# Mutating a minibinder against a Cupin type-2 domain-containing protein

Our target was a bacterial Cupin type-2 domain-containing protein.

Target sequence: MKNFLLISLLGILGLSACQTNQETSTVAQPSSELLIESHLSWNGDSLPAYPEGKPKISIVKVTIPPQAELPKHYHPVINAGVLLKGELTVIDSKGNTLHMKAGDPIVETVNLIHYGKNEGDEPVEIIVVYAGTDGNEIVVKETGETEIHH

Starting minibinder: GPDMEEQRQLIRMYGRQLDALTQQLKDSKGAPDAERASIRAQLRAVKKAQVDSALDLRDQLEASGDPSLVTEEDKNVNRALGYV

Folding the sequences together gives this model.
């Protein structure tokens, strides 16, 4: 009967294919990507030392509508974030400007007046981490401006 | 001064207007530039009005000296004013 040698040859190729399929099972490997590591804020200013006191971490998700400009403010504590969605412009009181896209990290300024604006047509979403202490504010609005006397 | 709860309702109304204008801008892709520019100008104006109202409410709450008057909603609004 016609085929045992031919079947054996095809069977060997089939077994190799099956073994190859079994041997090629893949499992995702853990990985990491360093987004930022710095002694400096995004504008080139040195970061202050971490404050003394009982630590308190605050993680905030901020959503900014299209075309919105947020009030001028400063942070008395070290803070950093990652832009999740949209495009964000950050302007400091020294005249520096940072343009962020989704996926971009930021090490924000400390004790320096700044503000963010969404010049785009899509909402912005950003996660910000504040490394503070009990009793510290994480955001301080700009006071001030011309005094009004009565 | 204005009633704090009336101020909260105003801030919420501006929030709903911002949501609607955001959707309108998205839906206007391909519309004339002047129409889209008008929607963008409205977004800027409504957000400014919302921020002004939220800062006024915050100033009133601080001046009251009574922390029991502060709601969780008030805290969320204040946190959003300057976190970037």
């Amino acid at each position: 009967m016609k085929n045992f040698l031919l079947i054996s040859l095809l069977g060997i190729l089939g077994l190799s294919a099956c073994q190859t399929n079994q041997e090629t099972s893949t499992v995702a490997q853990p990985s990491s990507e360093l987004l930022i590591e710095s002694h400096l804020s995004w504008n080139g200013d040195s970061l202050p030392a971490y404050p003394e006191g009982k630590p308190k971490i605050s993680i905030v998700k901020v959503t900014i509508p299209p075309q919105a400009e947020l009030p001028k403010h400063y942070h008395p504590v070290i803070n950093a974030g990652v832009l999740l969605k949209g495009e964000l412009t950050v302007i400091d009181s020294k005249g520096n400007t940072l343009h962020m896209k989704a996926g971009d990290p930021i090490v924000e300024t400390v004790n320096l007046i700044h503000y963010g604006k969404n010049e785009g047509d899509e909402p912005v979403e950003i996660i910000v981490v504040y490394a503070g202490t009990d009793g510290n504010e994480i955001v301080v609005k700009e006071t001030g401006e011309t005094e009004i006397h009565h | 001064g204005p009633d704090m709860e009336e101020q909260r309702q105003l801030i919420r109304m501006y929030g709903r207007q911002l949501d609607a204008l955001t959707q309108q801008l998205k839906d206007s892709k391909g519309a004339p530039d002047a129409e889209r520019a008008s929607i963008r100008a409205q977004l800027r104006a409504v957000k400014k009005a919302q921020v002004d109202s939220a800062l006024d409410l915050r100033d009133q709450l601080e001046a009251s000296g009574d922390p029991s008057l502060v709601t969780e909603e008030d805290k969320n609004v204040n946190r959003a004013l300057g976190y970037v």

Every structure and binding effect here was computed, and none was measured.

## R to V at position 40, G to A at position 82

We began with a pair of binder mutations. R40, on helix 2, lay against target Q67 and formed a salt bridge with target D121, while G82, on helix 3, made a backbone hydrogen bond to target H73.

The prediction flagged a large affinity loss. No reliable pose emerged, and the damage could not be assigned to either mutation.

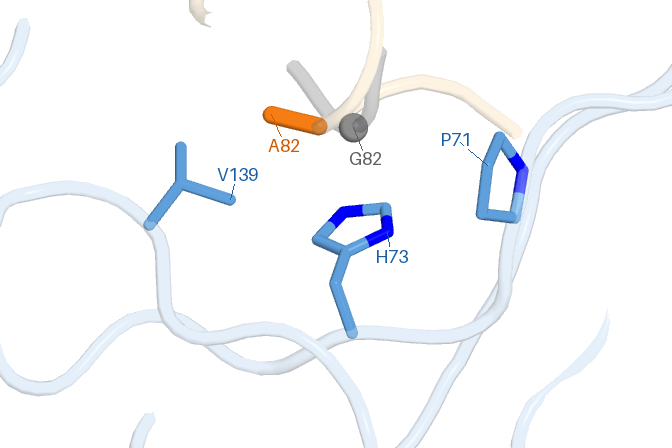
G to A at position 82, overlaid on the earlier pose, with the old residue gray, the new one orange and target P71, H73 and V139 blue. The close-ups each come from a single predicted structure, whose polar contacts are dashed; a bond that most other predictions lack is treated as absent in the text.

## Y to A at position 83

In the binder's tail, Y83 touched target V60, V62, Y130, I138 and V139, with a backbone hydrogen bond to Y130.

Following this mutation, predicted binding was far weaker, and the binder's placement became uncertain. In this sequence, alanine probably left too much hydrophobic surface uncovered.

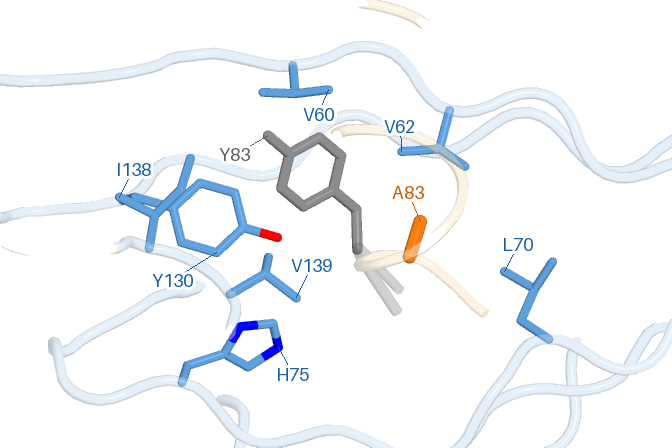
Y to A at position 83, overlaid on the earlier pose near target V60, V62, Y130, I138 and V139.

## A to L at position 80

A80, on the binder's third helix, only grazed target V62 and L70.

Relative to the baseline, this candidate was expected to bind about the same, and was not kept. L80 found no lasting partner. Elsewhere, binder L18 reached target P65 and binder V84 gained backbone hydrogen bonds to target H75 and H114, without evident benefit.

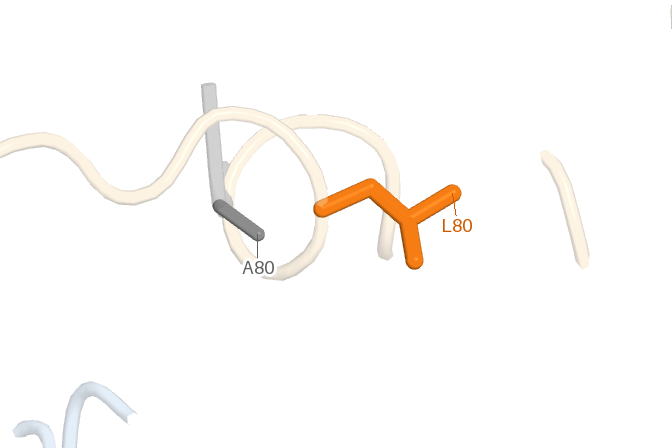
A to L at position 80, with the old binder overlaid on the new pose.

## R to S at position 36

Binder R36, on helix 2, formed a salt bridge with target D121.

The serine candidate fell far below the baseline in modelled binding and had no dependable pose. Being short and neutral, serine presumably could not replace that charge pair.

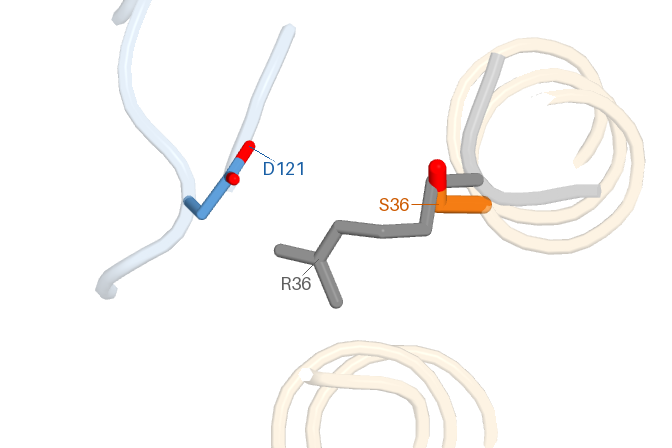
R to S at position 36, beside target D121.

## V to L at position 51

Further along helix 2, binder V51 rested on target P71.

Introducing leucine was predicted to lower binding sharply, and left the pose unresolved. Both side chains were hydrophobic, so the likely problem was fitting a longer, differently branched one against the proline ring.

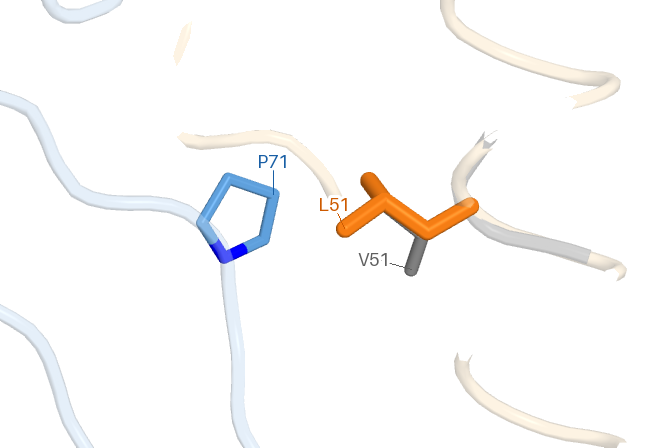
V to L at position 51, overlaid on the earlier pose beside target P71.

## L to A at position 25, A to F at position 80

Binder L25, on helix 1, leaned against target D121, and binder A80 brushed target V62 and L70.

The calculation signalled a steep drop in affinity, with no convincing pose. Lost packing at 25 or crowding at 80 could have been responsible.

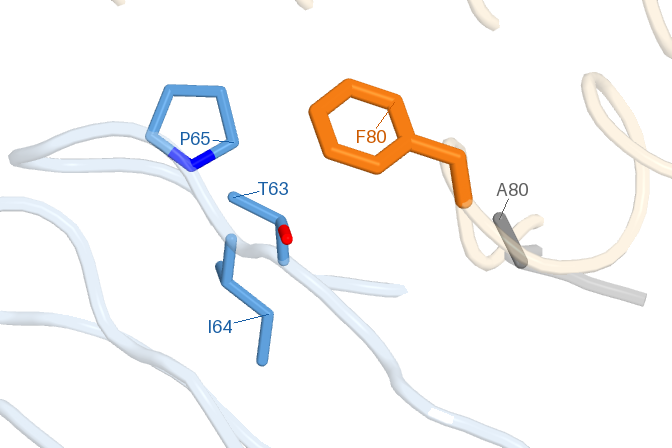
A to F at position 80, overlaid on the earlier pose near target T63, I64 and P65.

## L to P at position 25

Here binder L25, the neighbour of target D121, changed alone.

With proline, the binder was predicted to bind far more weakly, and could not be placed reliably. Lacking a backbone amide hydrogen, proline may have disturbed helix 1 besides removing leucine's contact.

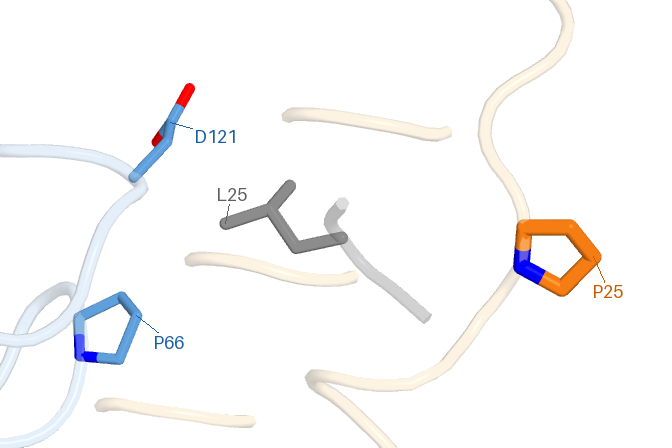
L to P at position 25, overlaid on the earlier pose near target P66 and D121.

## G to L at position 82

Binder G82 had no side chain to offer, just its backbone hydrogen bond to target H73.

Compared with the baseline, leucine was predicted to bind better, and this candidate became the new baseline. L82 traded the hydrogen bond for packing against target P71, while binder R79 gained contact with target V60. The added packing plausibly helped in this setting.

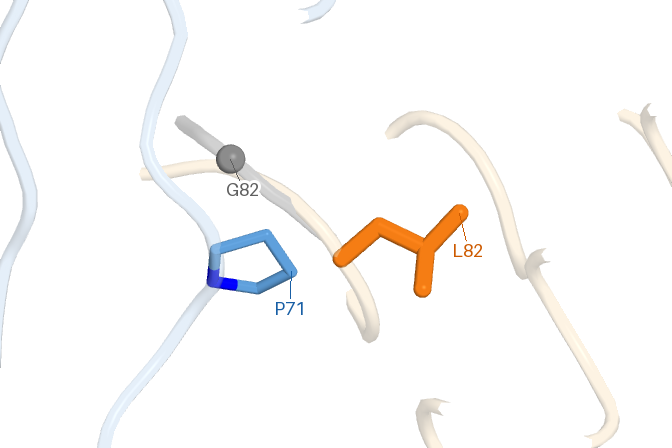
G to L at position 82 beside target P71, with the old binder overlaid on the new pose.

## K to M at position 29, A to Q at position 80

K29, in a binder loop, formed a salt bridge with target E122, and binder A80 skimmed target V62.

This candidate roughly matched the baseline in computed binding and was set aside. M29 held no steady contact, while Q80 hydrogen-bonded to the backbone of target T63. Either both changes mattered little, or they cancelled.

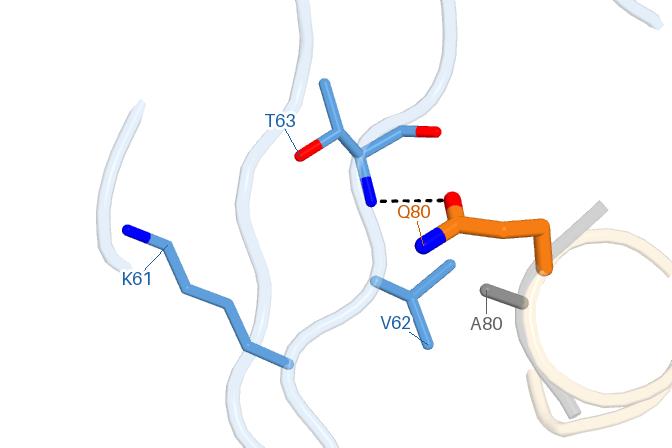
A to Q at position 80, near target K61, V62 and T63.

## K to N at position 47

On helix 2, binder K47 lay against target A68.

Introducing asparagine raised predicted binding, and the mutation was carried forward. N47 kept that contact and added a hydrogen bond to the backbone of target P66, suggesting that a short amide suited this loop. Binder L55 also met target P71, while binder K29 lost its bridge to target E122.

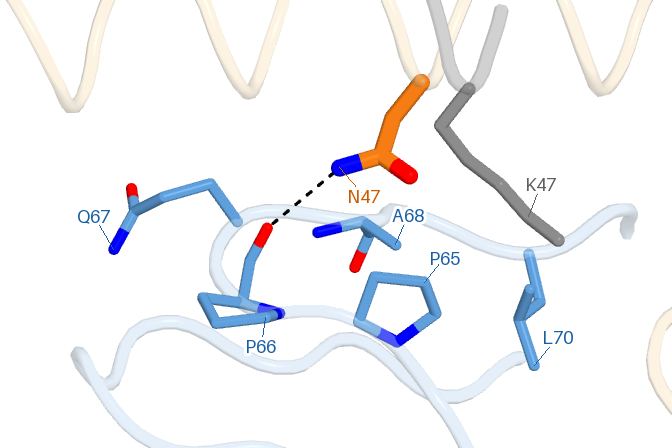
K to N at position 47, near target P65, P66, Q67, A68 and L70.

## R to G at position 40, L to V at position 82

Binder R40 still touched target Q67 and paired with D121. By now, binder L82 contacted target P71, V139 and K141.

The prediction pointed to a large affinity loss. G40 scarcely reached target Q67, while V82 touched target H73 and V139 and made a backbone hydrogen bond to H73. The missing salt bridge was a plausible cause, though valine could have contributed.

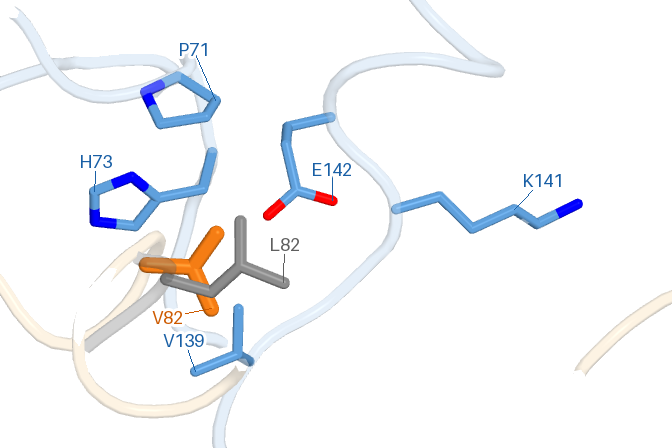
L to V at position 82, near target P71, H73, V139 and K141.

## L to G at position 82

This mutation restored the starting glycine, removing the binder side chain that lay against target P71, V139 and K141.

Afterwards, modelled binding was about as strong as before, and the baseline kept leucine. G82 only brushed target H73, H75, Y130 and V139. The contacts did not explain why leucine's earlier advantage had faded with binder N47 present.

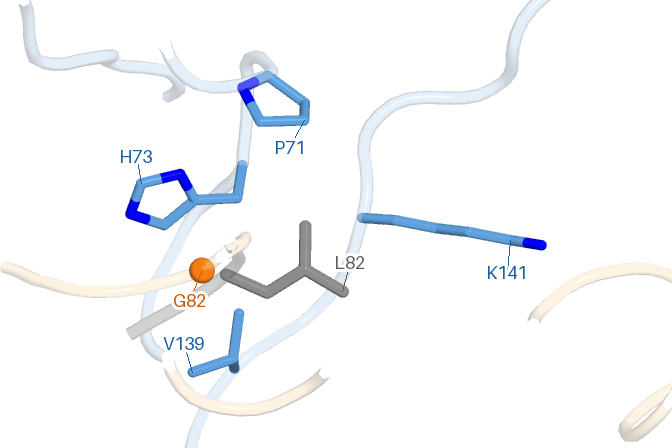
L to G at position 82, near target P71, H73, V139 and K141.

## K to R at position 29

In this baseline, binder K29 had no regular partner on the target.

Relative to lysine, arginine was expected to bind about equally, and was not retained. R29 formed a salt bridge with target E122, so that pairing apparently added little.

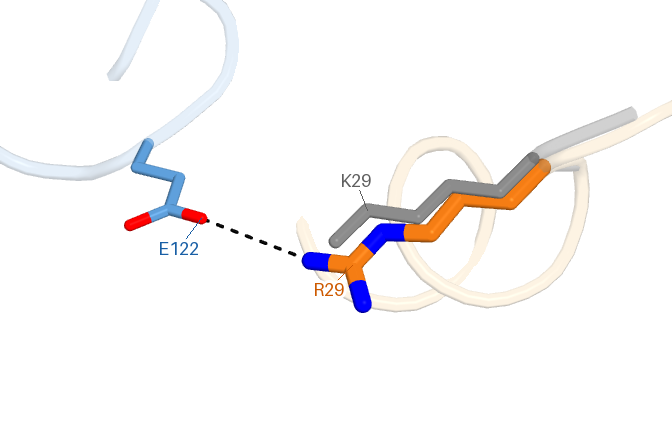
K to R at position 29, beside target E122.

## L to Y at position 43, A to V at position 80

Binder L43, on helix 2, sat against target Q67, while binder A80 lightly touched target V62, T63 and L70.

This candidate greatly underperformed the baseline in predicted binding and gave no trustworthy pose. Since position 80 had tolerated leucine and glutamine, the bulky tyrosine was the likelier cause, although valine's poor fit in helices remained a possibility.

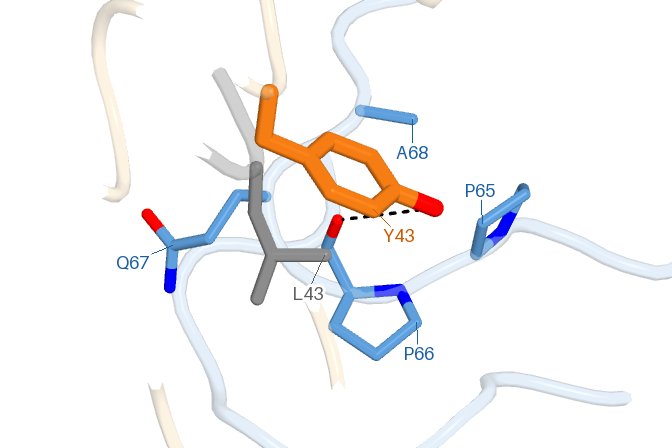
L to Y at position 43, near target P65, P66, Q67 and A68.

## L to H at position 82, Y to A at position 83

Binder L82 touched target P71, V139 and K141. Its neighbour Y83 covered target V60, Y130, I138 and V139, with a backbone hydrogen bond to Y130.

Introducing the pair raised computed binding, and both mutations entered the baseline. H82 lay against target H73 and V139, with a backbone hydrogen bond to H73. A83 touched target V62 and kept the bond to Y130, while binder V84 gained a backbone-to-backbone hydrogen bond with target G116.

The same alanine had fared very badly in the starting sequence, so context evidently mattered. Perhaps the tail settled differently beside histidine, but neither mutation could take the credit alone.

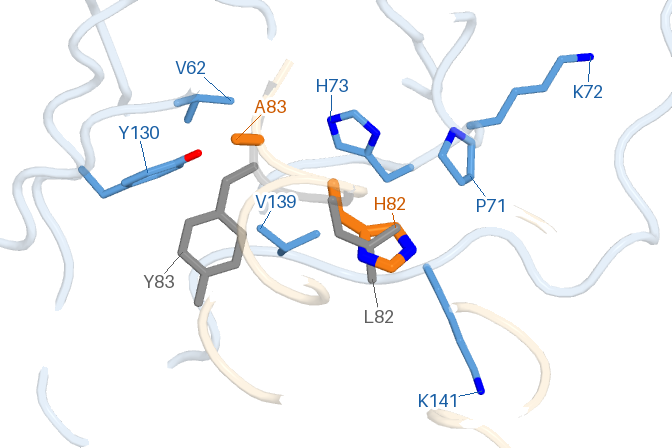
L to H at position 82 and Y to A at position 83, near target V62, P71, H73, Y130 and V139.

## R to F at position 58

Binder R58, on helix 2, lay against target K141, putting two positive charges close together.

The prediction indicated little change in affinity, so arginine stayed. F58 only grazed target K141, which binder H82 now contacted. Any relief from repulsion may have been offset by lost packing.

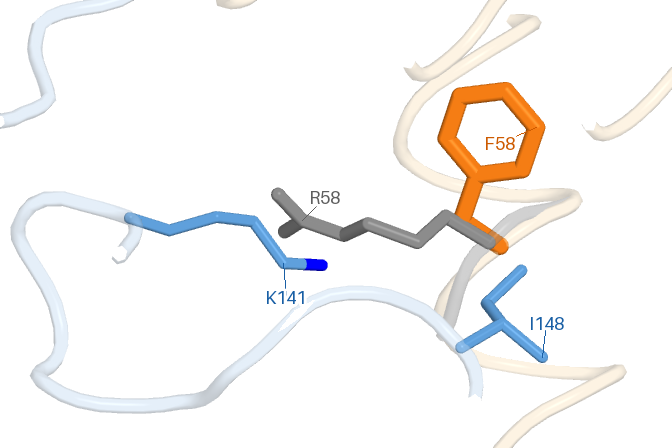
R to F at position 58, near target K141 and I148.

## N to Q at position 47, V to L at position 84

Binder N47 bonded to the backbone of target P66 and touched A68. The binder's terminal V84 nestled against target L88 and I126, its backbone bonded to that of G116.

Following these mutations, predicted binding was far weaker, with no settled pose. Each side chain grew by just one carbon, suggesting that at least one site had little room to spare.

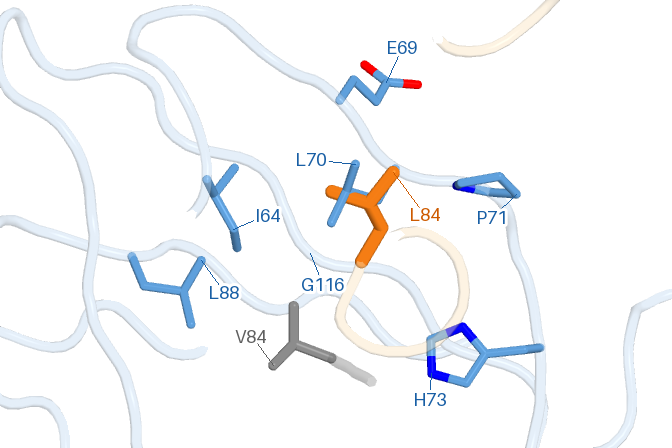
V to L at position 84, overlaid on the earlier pose near target I64, L70, H73, L88 and G116.

## R to S at position 40, N to S at position 47

Binder R40 engaged target Q67 and D121, while binder N47 engaged target A68 and the backbone of P66.

Against the baseline, this candidate was expected to bind far worse, and its placement was uncertain. Serine could not supply arginine's charge and may have been too short for asparagine's hydrogen bond, but the two effects were not separated.

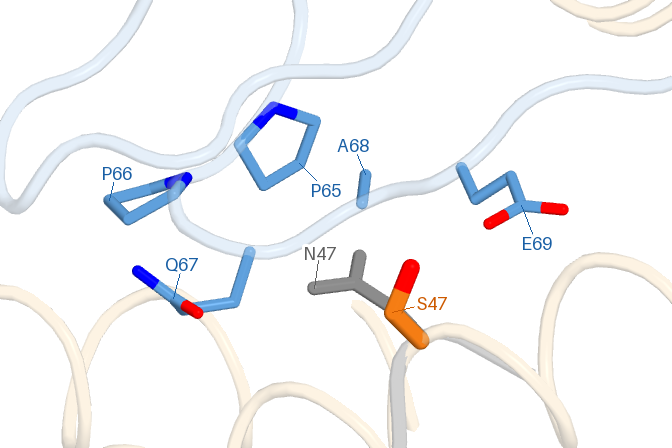
N to S at position 47, overlaid on the earlier pose near target P66, Q67 and A68.

## K to N at position 47, G to H at position 82, Y to A at position 83

The best design overall carried these three mutations. It was predicted to bind far better than the start, with a confidently modelled interface.

Its sequence: GPDMEEQRQLIRMYGRQLDALTQQLKDSKGAPDAERASIRAQLRAVNKAQVDSALDLRDQLEASGDPSLVTEEDKNVNRALHAV

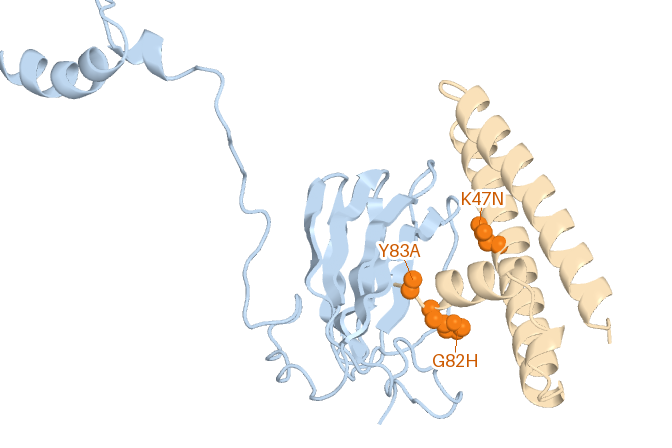
The whole complex, with the target pale blue, the binder pale orange and the side chains that differ from the start as orange spheres.

So what did this target want from a binder? Around target D121, the predictions favored arginines at binder positions 36 and 40, with leucine at 25. The case for R36 was the more direct, since R40 never changed alone. Along the target loop from P66 to P71, they favored leucine at binder position 43, a short amide at 47 and a compact valine at 51.

At the binder's tail, they favored H82 together with a small A83 and a hydrophobic V84, an arrangement that made backbone hydrogen bonds to target H73, Y130 and G116 while reaching target L88 and I126. The mutations tried at binder positions 29, 58 and 80 offered no predicted gain.

The predictions argued against removing the charges facing target D121, putting proline at binder position 25, or enlarging V51. Less directly, they warned against extra bulk at 43, 47 and 84. And they favored alanine at 83 only in company: it appeared in the best design alongside H82 and N47, but on its own it cost the starting binder heavily.